Client: The target is the flagellar protein FlgN from Gammaproteobacteria: MPDQITANTAKEIEILFVEGISLSSKLEFTLDNERQALENQDRHRLETLSELKSNQLDLLSSNDHQLIDMLTKSGIPKEVNGIDTLISLTPLKQQTELFKLWDNHKVKLKACKEKNIINGRIIERSRSVVDHLLNIINSGGPPQASLYEASGKSNPQEGSRTIAKA

The starting minibinder is: MTIPEARREAERLAREFKELAENPPDDDEEQWRRKQRLKAELLRVLRSVSVAAREATDQKTKVQILIVVMYLQEAIGYYFQAIEEQLGRQ

This is the structural model for those sequences.
Amino acid sequence: MPDQITANTAKEIEILFVEGISLSSKLEFTLDNERQALENQDRHRLETLSELKSNQLDLLSSNDHQLIDMLTKSGIPKEVNGIDTLISLTPLKQQTELFKLWDNHKVKLKACKEKNIINGRIIERSRSVVDHLLNIINSGGPPQASLYEASGKSNPQEGSRTIAKA
Amino acid sequence: MTIPEARREAERLAREFKELAENPPDDDEEQWRRKQRLKAELLRVLRSVSVAAREATDQKTKVQILIVVMYLQEAIGYYFQAIEEQLGRQ
Repeated sequence: MPDQITANTAKEIEILFVEGISLSSKLEFTLDNERQALENQDRHRLETLSELKSNQLDLLSSNDHQLIDMLTKSGIPKEVNGIDTLISLTPLKQQTELFKLWDNHKVKLKACKEKNIINGRIIERSRSVVDHLLNIINSGGPPQASLYEASGKSNPQEGSRTIAKA
Repeated sequence: MTIPEARREAERLAREFKELAENPPDDDEEQWRRKQRLKAELLRVLRSVSVAAREATDQKTKVQILIVVMYLQEAIGYYFQAIEEQLGRQ
């Protein structure tokens, strides 16, 4: 059984939760801005937001790592409920506030995860867009594969896939 | 090619296709030659970006590729505009 957590360590946990809520709130705002830049195809803003998002994710990951380190130091398994177990070992006077902060942090993390998934799907469309652009350029316009077949043997006209006589 | 190289090439192609569409040479043969050269370069960049898009795993790289794609879309738009305007001048 893990030992009781000191009031001083419980204060450290509180600081990590407050910091995590602040970081995830900033990240959520950045994700909203990223969504707007994606919808507006704002190339320069996307570049700036991508760097900001990367830095915020690094800070949030560091915050999460510190919380997980406290589980290890306390002999608590790294499981979904590990933080709840950690809080339950703090002095009773601090538990109510710590559970409240942890719930708030979890809500913010979930919102960030959901928004990042949506934005990620929009970003992933670039692959299909590239393939579509390749198809359009090779066809010279509307997809007219029958043009080749209608012309019969060879493709005597310029403008067919144009094998760019280069 | 690297993603920074592809971005520089895509930006250049967007500028060159825009210039060709808005200020074409009077000589139809010269206009055709410039279109074919730029089209070949555009295809090379598109194929390189297609590979990069399939291989990218991190979000930062994927955003960089998307930015390159946005420049390529712009270049392609001007390429078709230049074709339409040349055909309309016959």

Consultant: Every structure and binding effect discussed here is computed, and none is measured.

Client: What does replacing binder Lys39 to Ala do?

Consultant: Predicted binding is weaker. Lys39 rests against target Ile137, whereas Ala makes no lasting contact, and the binder shifts. Lysine's long hydrocarbon stem probably helps cover this hydrophobic spot.

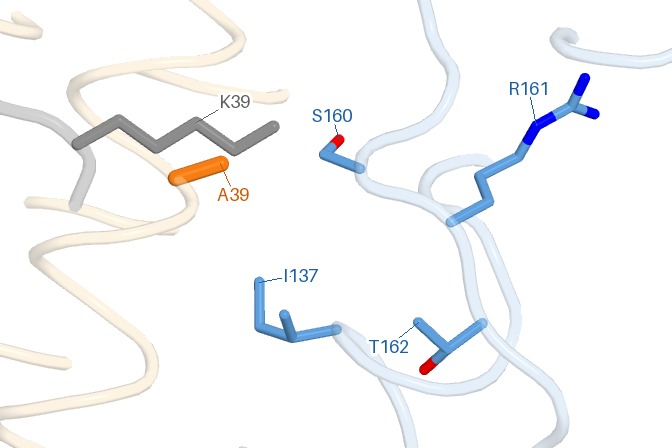
Lys39 to Ala near target Ile137, with the old side chain gray, the new one orange and target residues blue. The close-ups each come from a single predicted structure, whose polar contacts are dashed; some don't hold up in repeat predictions, and the text doesn't count them.

Client: What about binder Arg54 to Lys?

Consultant: Predicted affinity is essentially unchanged. Arg54 lies against target Arg127 and forms a salt bridge with Asp131, while Lys only grazes them. A new hydrogen bond from the binder's Ala53 backbone to target Arg127 may compensate. The baseline, our best design so far, remains the starting sequence.

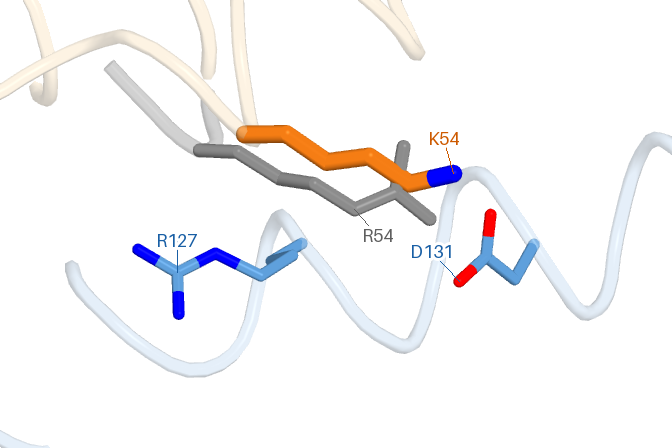
Arg54 to Lys, with target Arg127 and Asp131.

Client: And binder Val63 to Lys together with Ile67 to Leu?

Consultant: This mutant ranks worse. Leu67 keeps Ile's contacts with target Arg43, Leu46 and Glu47. Lys63 adds a salt bridge to target Glu34 and a hydrogen bond to Ser50, but approaches the target's positive Lys53. The binder shifts, and its Lys60 loses a salt bridge to target Glu51. Repulsion may contribute, though neither replacement can be blamed alone.

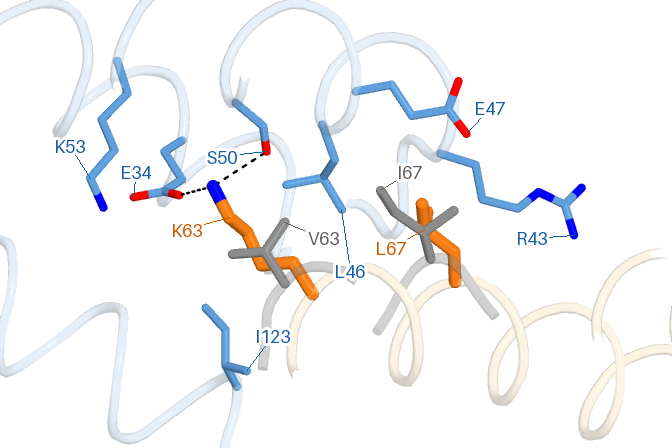
Val63 to Lys and Ile67 to Leu, with target Glu34, Arg43, Leu46, Glu47, Ser50 and Lys53.

Client: How does binder Glu84 to Lys fare?

Consultant: Predicted affinity is higher, and this becomes the baseline. Neither side chain makes a steady contact with the target, so contacts don't explain the gain.

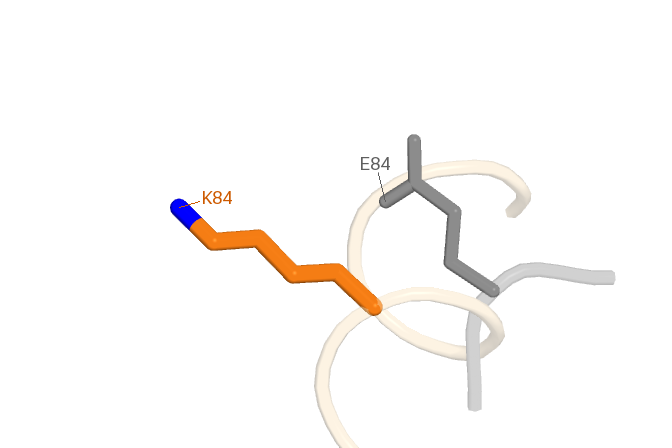
Glu84 to Lys, with no target residue near enough to draw.

Client: With Lys84 in place, what about binder Gln73 to Glu?

Consultant: It ranks about the same and is not kept. Gln73 touches target Val129 and Leu133, while Glu touches only Leu133. A negative charge seems tolerable beside these hydrophobic residues.

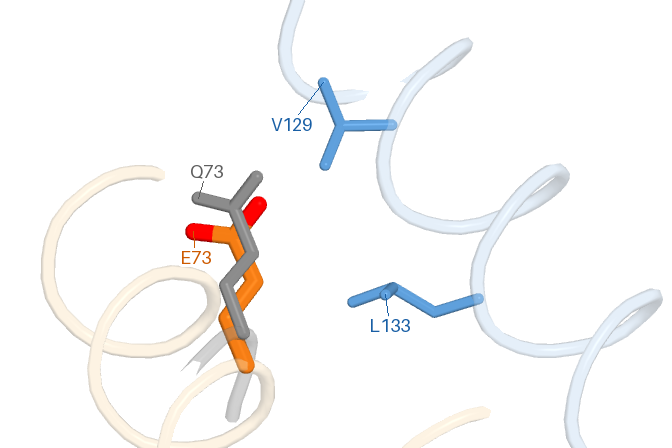
Gln73 to Glu, with target Val129 and Leu133.

Client: What happens with binder Leu46 to Phe?

Consultant: Predicted binding holds level, so Leu stays. Leu sits against target Leu133 and Leu134, whereas the larger ring meets Arg127, Val130, Asp131 and Leu134. The binder shifts, and its Leu42 and Leu43 leave target Ile137 for Leu134 and Asn138, respectively. The packing appears rearranged without net benefit.

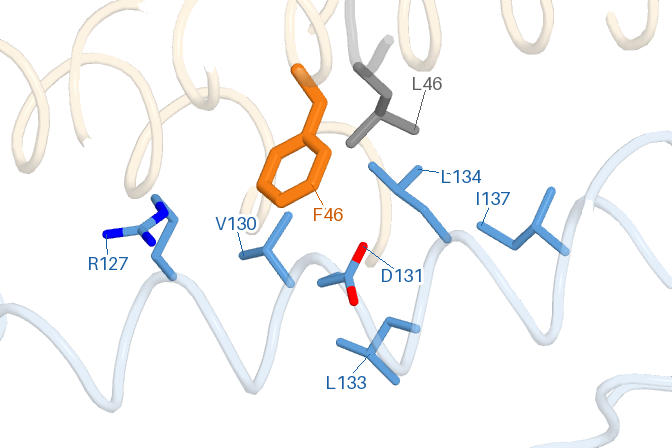
Leu46 to Phe, with target Arg127, Val130, Asp131, Leu133 and Leu134.

Client: And binder Lys60 to Arg with Val63 to Met?

Consultant: The pair ranks alongside the baseline and is set aside. Arg60 preserves the salt bridge to target Glu51 and adds a hydrogen bond to Ser54. Met63 retains Val's contacts with target Leu46 and Ile123, trading Ser50 for Glu34 and Leu38. Both suit their surroundings chemically, but their separate effects are unknown.

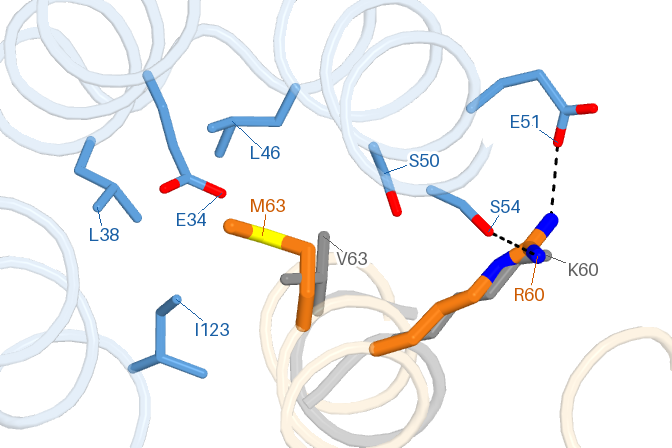
Lys60 to Arg and Val63 to Met, with target Glu34, Leu38, Leu46, Glu51, Ser54 and Ile123.

Client: What does binder Ile67 to Arg do?

Consultant: The mutant is predicted to bind more weakly. Like Ile, Arg lies against target Arg43, Leu46 and Glu47, and it adds a hydrogen bond to the Arg43 backbone and a salt bridge to Glu47. However, binder Arg7 loses its own bridge to Glu47. The new charge may simply displace an existing partner while fitting less well than Ile.

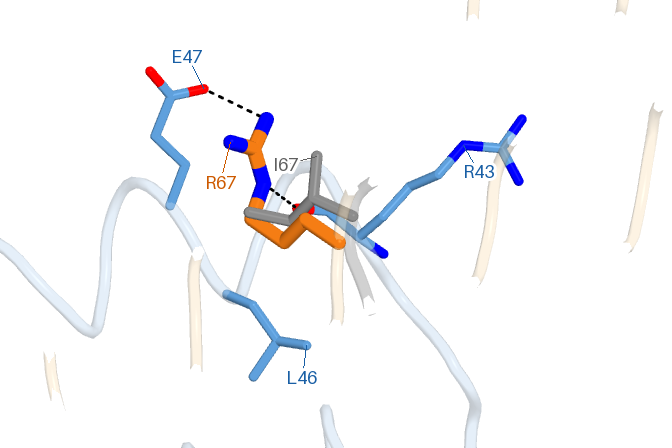
Ile67 to Arg, with target Arg43, Leu46 and Glu47.

Client: How about binder Gln73 to Val?

Consultant: Predicted affinity hardly moves, and Gln stays. Like Glu, Val keeps the contact with target Leu133 and loses Val129. The glutamine amide therefore looks dispensable.

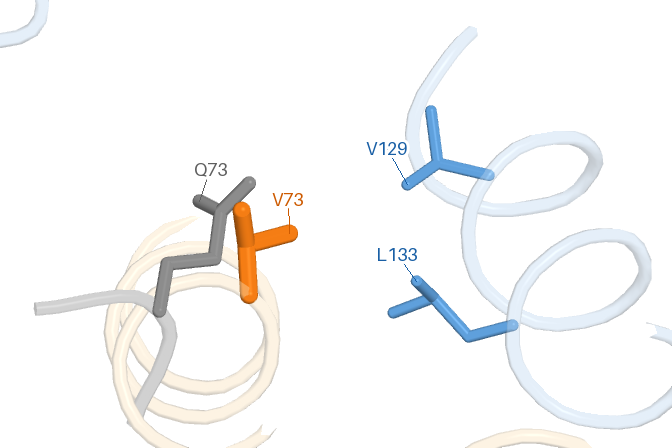
Gln73 to Val, with target Val129 and Leu133.

Client: And binder Leu66 to Lys?

Consultant: Predicted binding is stronger, making this the new baseline. Leu66 presses against target Ile123 and Ser126, while Lys reaches Leu38 instead, and binder Val63 also loses contact with Ile123. No salt bridge appears, and the contacts offer no clear explanation. Leucine may just be an awkward fit here.

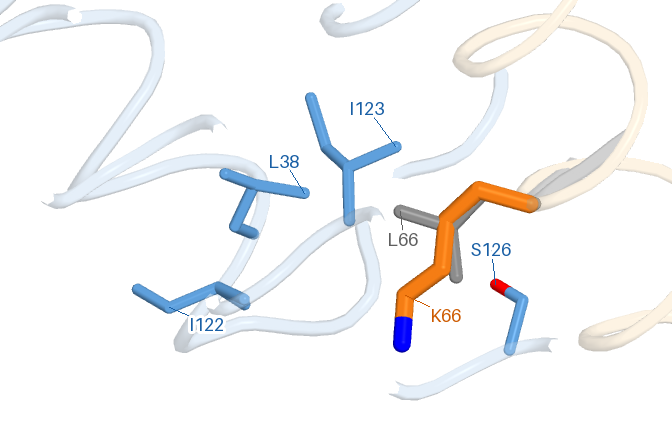
Leu66 to Lys, with target Leu38, Ile123 and Ser126.

Client: On that baseline, what about binder Leu46 to Thr with Tyr71 to Leu?

Consultant: Predicted binding is comparable, so neither is carried forward. Thr46 keeps target Leu134 and exchanges Leu133 for Ile137, which binder Tyr79 stops touching. Leu71 leans on target Arg43 as Tyr does. At least in this combination, both sites seem to accept smaller side chains.

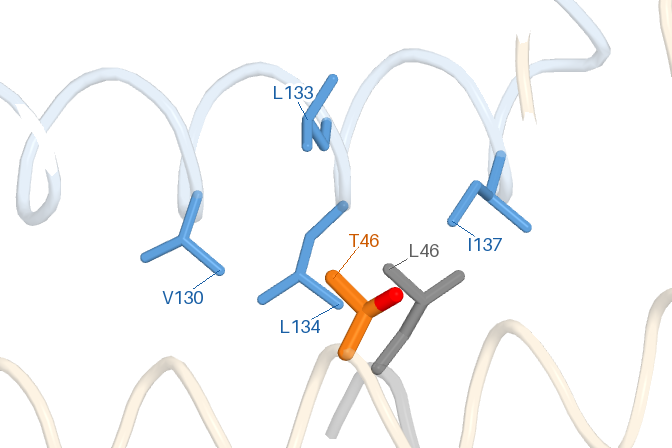
Leu46 to Thr, with target Val130, Leu133, Leu134 and Ile137.

Client: What comes of binder Val63 to Leu?

Consultant: Predicted affinity is lower. Val touches target Ser50 in this baseline, and Leu adds Leu46 and Ile123, but binder Ile67 loses contact with target Arg43. Leucine's shape may disturb the neighboring packing. Size alone is an unlikely explanation, since Met is tolerated in the earlier mutant with Arg60.

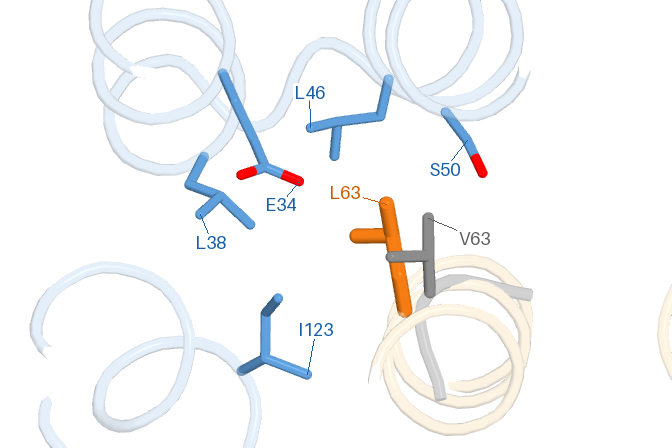
Val63 to Leu, with target Leu46, Ser50 and Ile123.

Client: And binder Ser50 to Ala?

Consultant: The ranking is much the same, and Ser remains. Both side chains only brush target Val130, Asp131 and Leu134, so the hydroxyl seems to contribute little in this baseline.

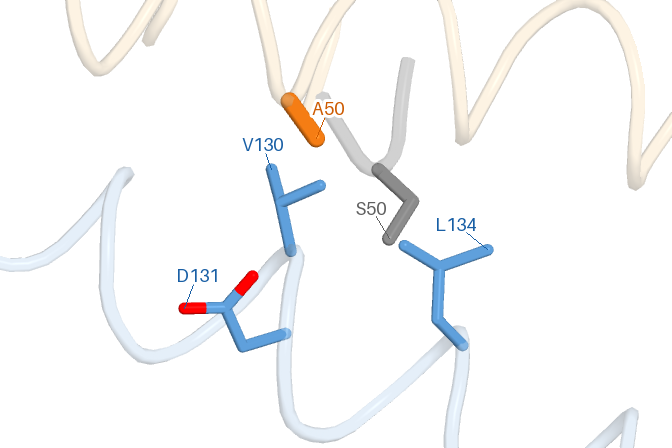
Ser50 to Ala, with target Val130, Asp131 and Leu134.

Client: What about binder Lys66 to Ala with Tyr71 to Trp?

Consultant: This mutant is predicted to bind more tightly and becomes the baseline. Ala66 gives up target Leu38 and sits just within reach of Ile123 and Ser126. Trp71 lies against target Arg43, as Tyr does. Its broader ring may suit arginine's flat, charged end, and Ala may ease crowding, but the credit cannot be divided.

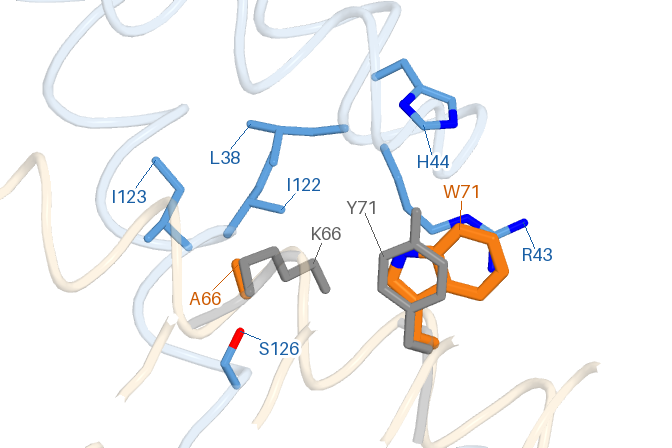
Lys66 to Ala and Tyr71 to Trp, with target Leu38, Arg43, Ile123 and Ser126.

Client: And binder Ser48 to Ala with Gln73 to Glu?

Consultant: Predicted affinity is similar, and neither is kept. Position 48 has no steady target contact either way. Glu73 here retains target Val129 and Leu133 and adds a hydrogen bond to Gln41, with no evident benefit.

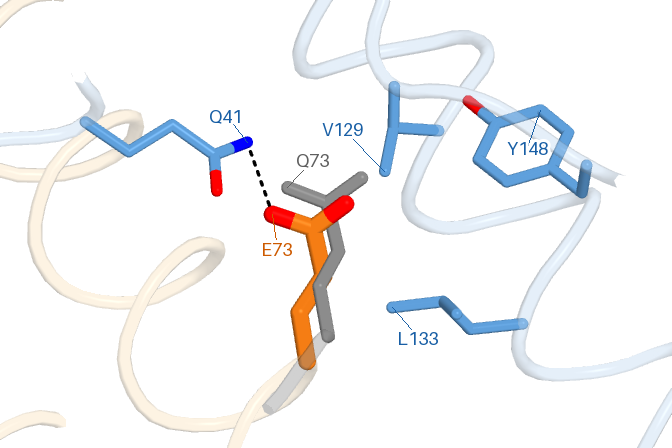
Gln73 to Glu, with target Gln41, Val129 and Leu133.

Client: Which design is best overall?

Consultant: The one carrying Glu84 to Lys, Leu66 to Ala and Tyr71 to Trp. It ranks far better than the start, and its interface is predicted with confidence.

Its sequence is: MTIPEARREAERLAREFKELAENPPDDDEEQWRRKQRLKAELLRVLRSVSVAAREATDQKTKVQIAIVVMWLQEAIGYYFQAIKEQLGRQ

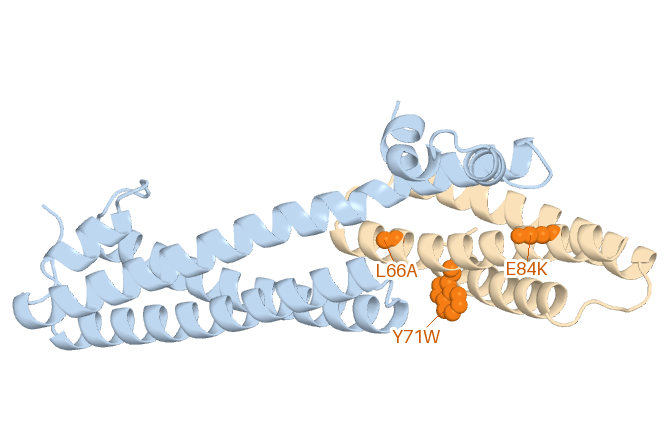
The final complex, with the target pale blue, the binder pale orange and side chains that differ from the start as orange spheres.

Client: So what does this target want from a binder?

Consultant: The predictions favor hydrophobic cover for the target's helical stretch from Val129 to Ile137. Binder Leu42, Leu43, Leu46, Val49, Val69, Ile76, Tyr79 and Phe80 supply it, although most are not varied here. The long side chain of binder Lys39 is worth keeping against target Ile137.

Around target Arg43, Leu46 and Ser50, the favored arrangement has Val63, Ile67 and Met70 on the binder, with Trp71 against Arg43, a ring supported only in combination with Ala66. Salt bridges join binder Arg7, Lys60, Lys62 and Glu74 to target Glu47, Glu51, Glu124 and Arg43, respectively. Binder position 84 prefers Lys to Glu for unclear reasons, while 46, 50, 54 and 73 tolerate the alternatives tried.

On the binder, the predictions argue against Ala39, Leu63, Leu66, Arg67 and the pairing of Lys63 with Leu67. Several of these add contacts while costing others, so a new contact is best judged by what it displaces.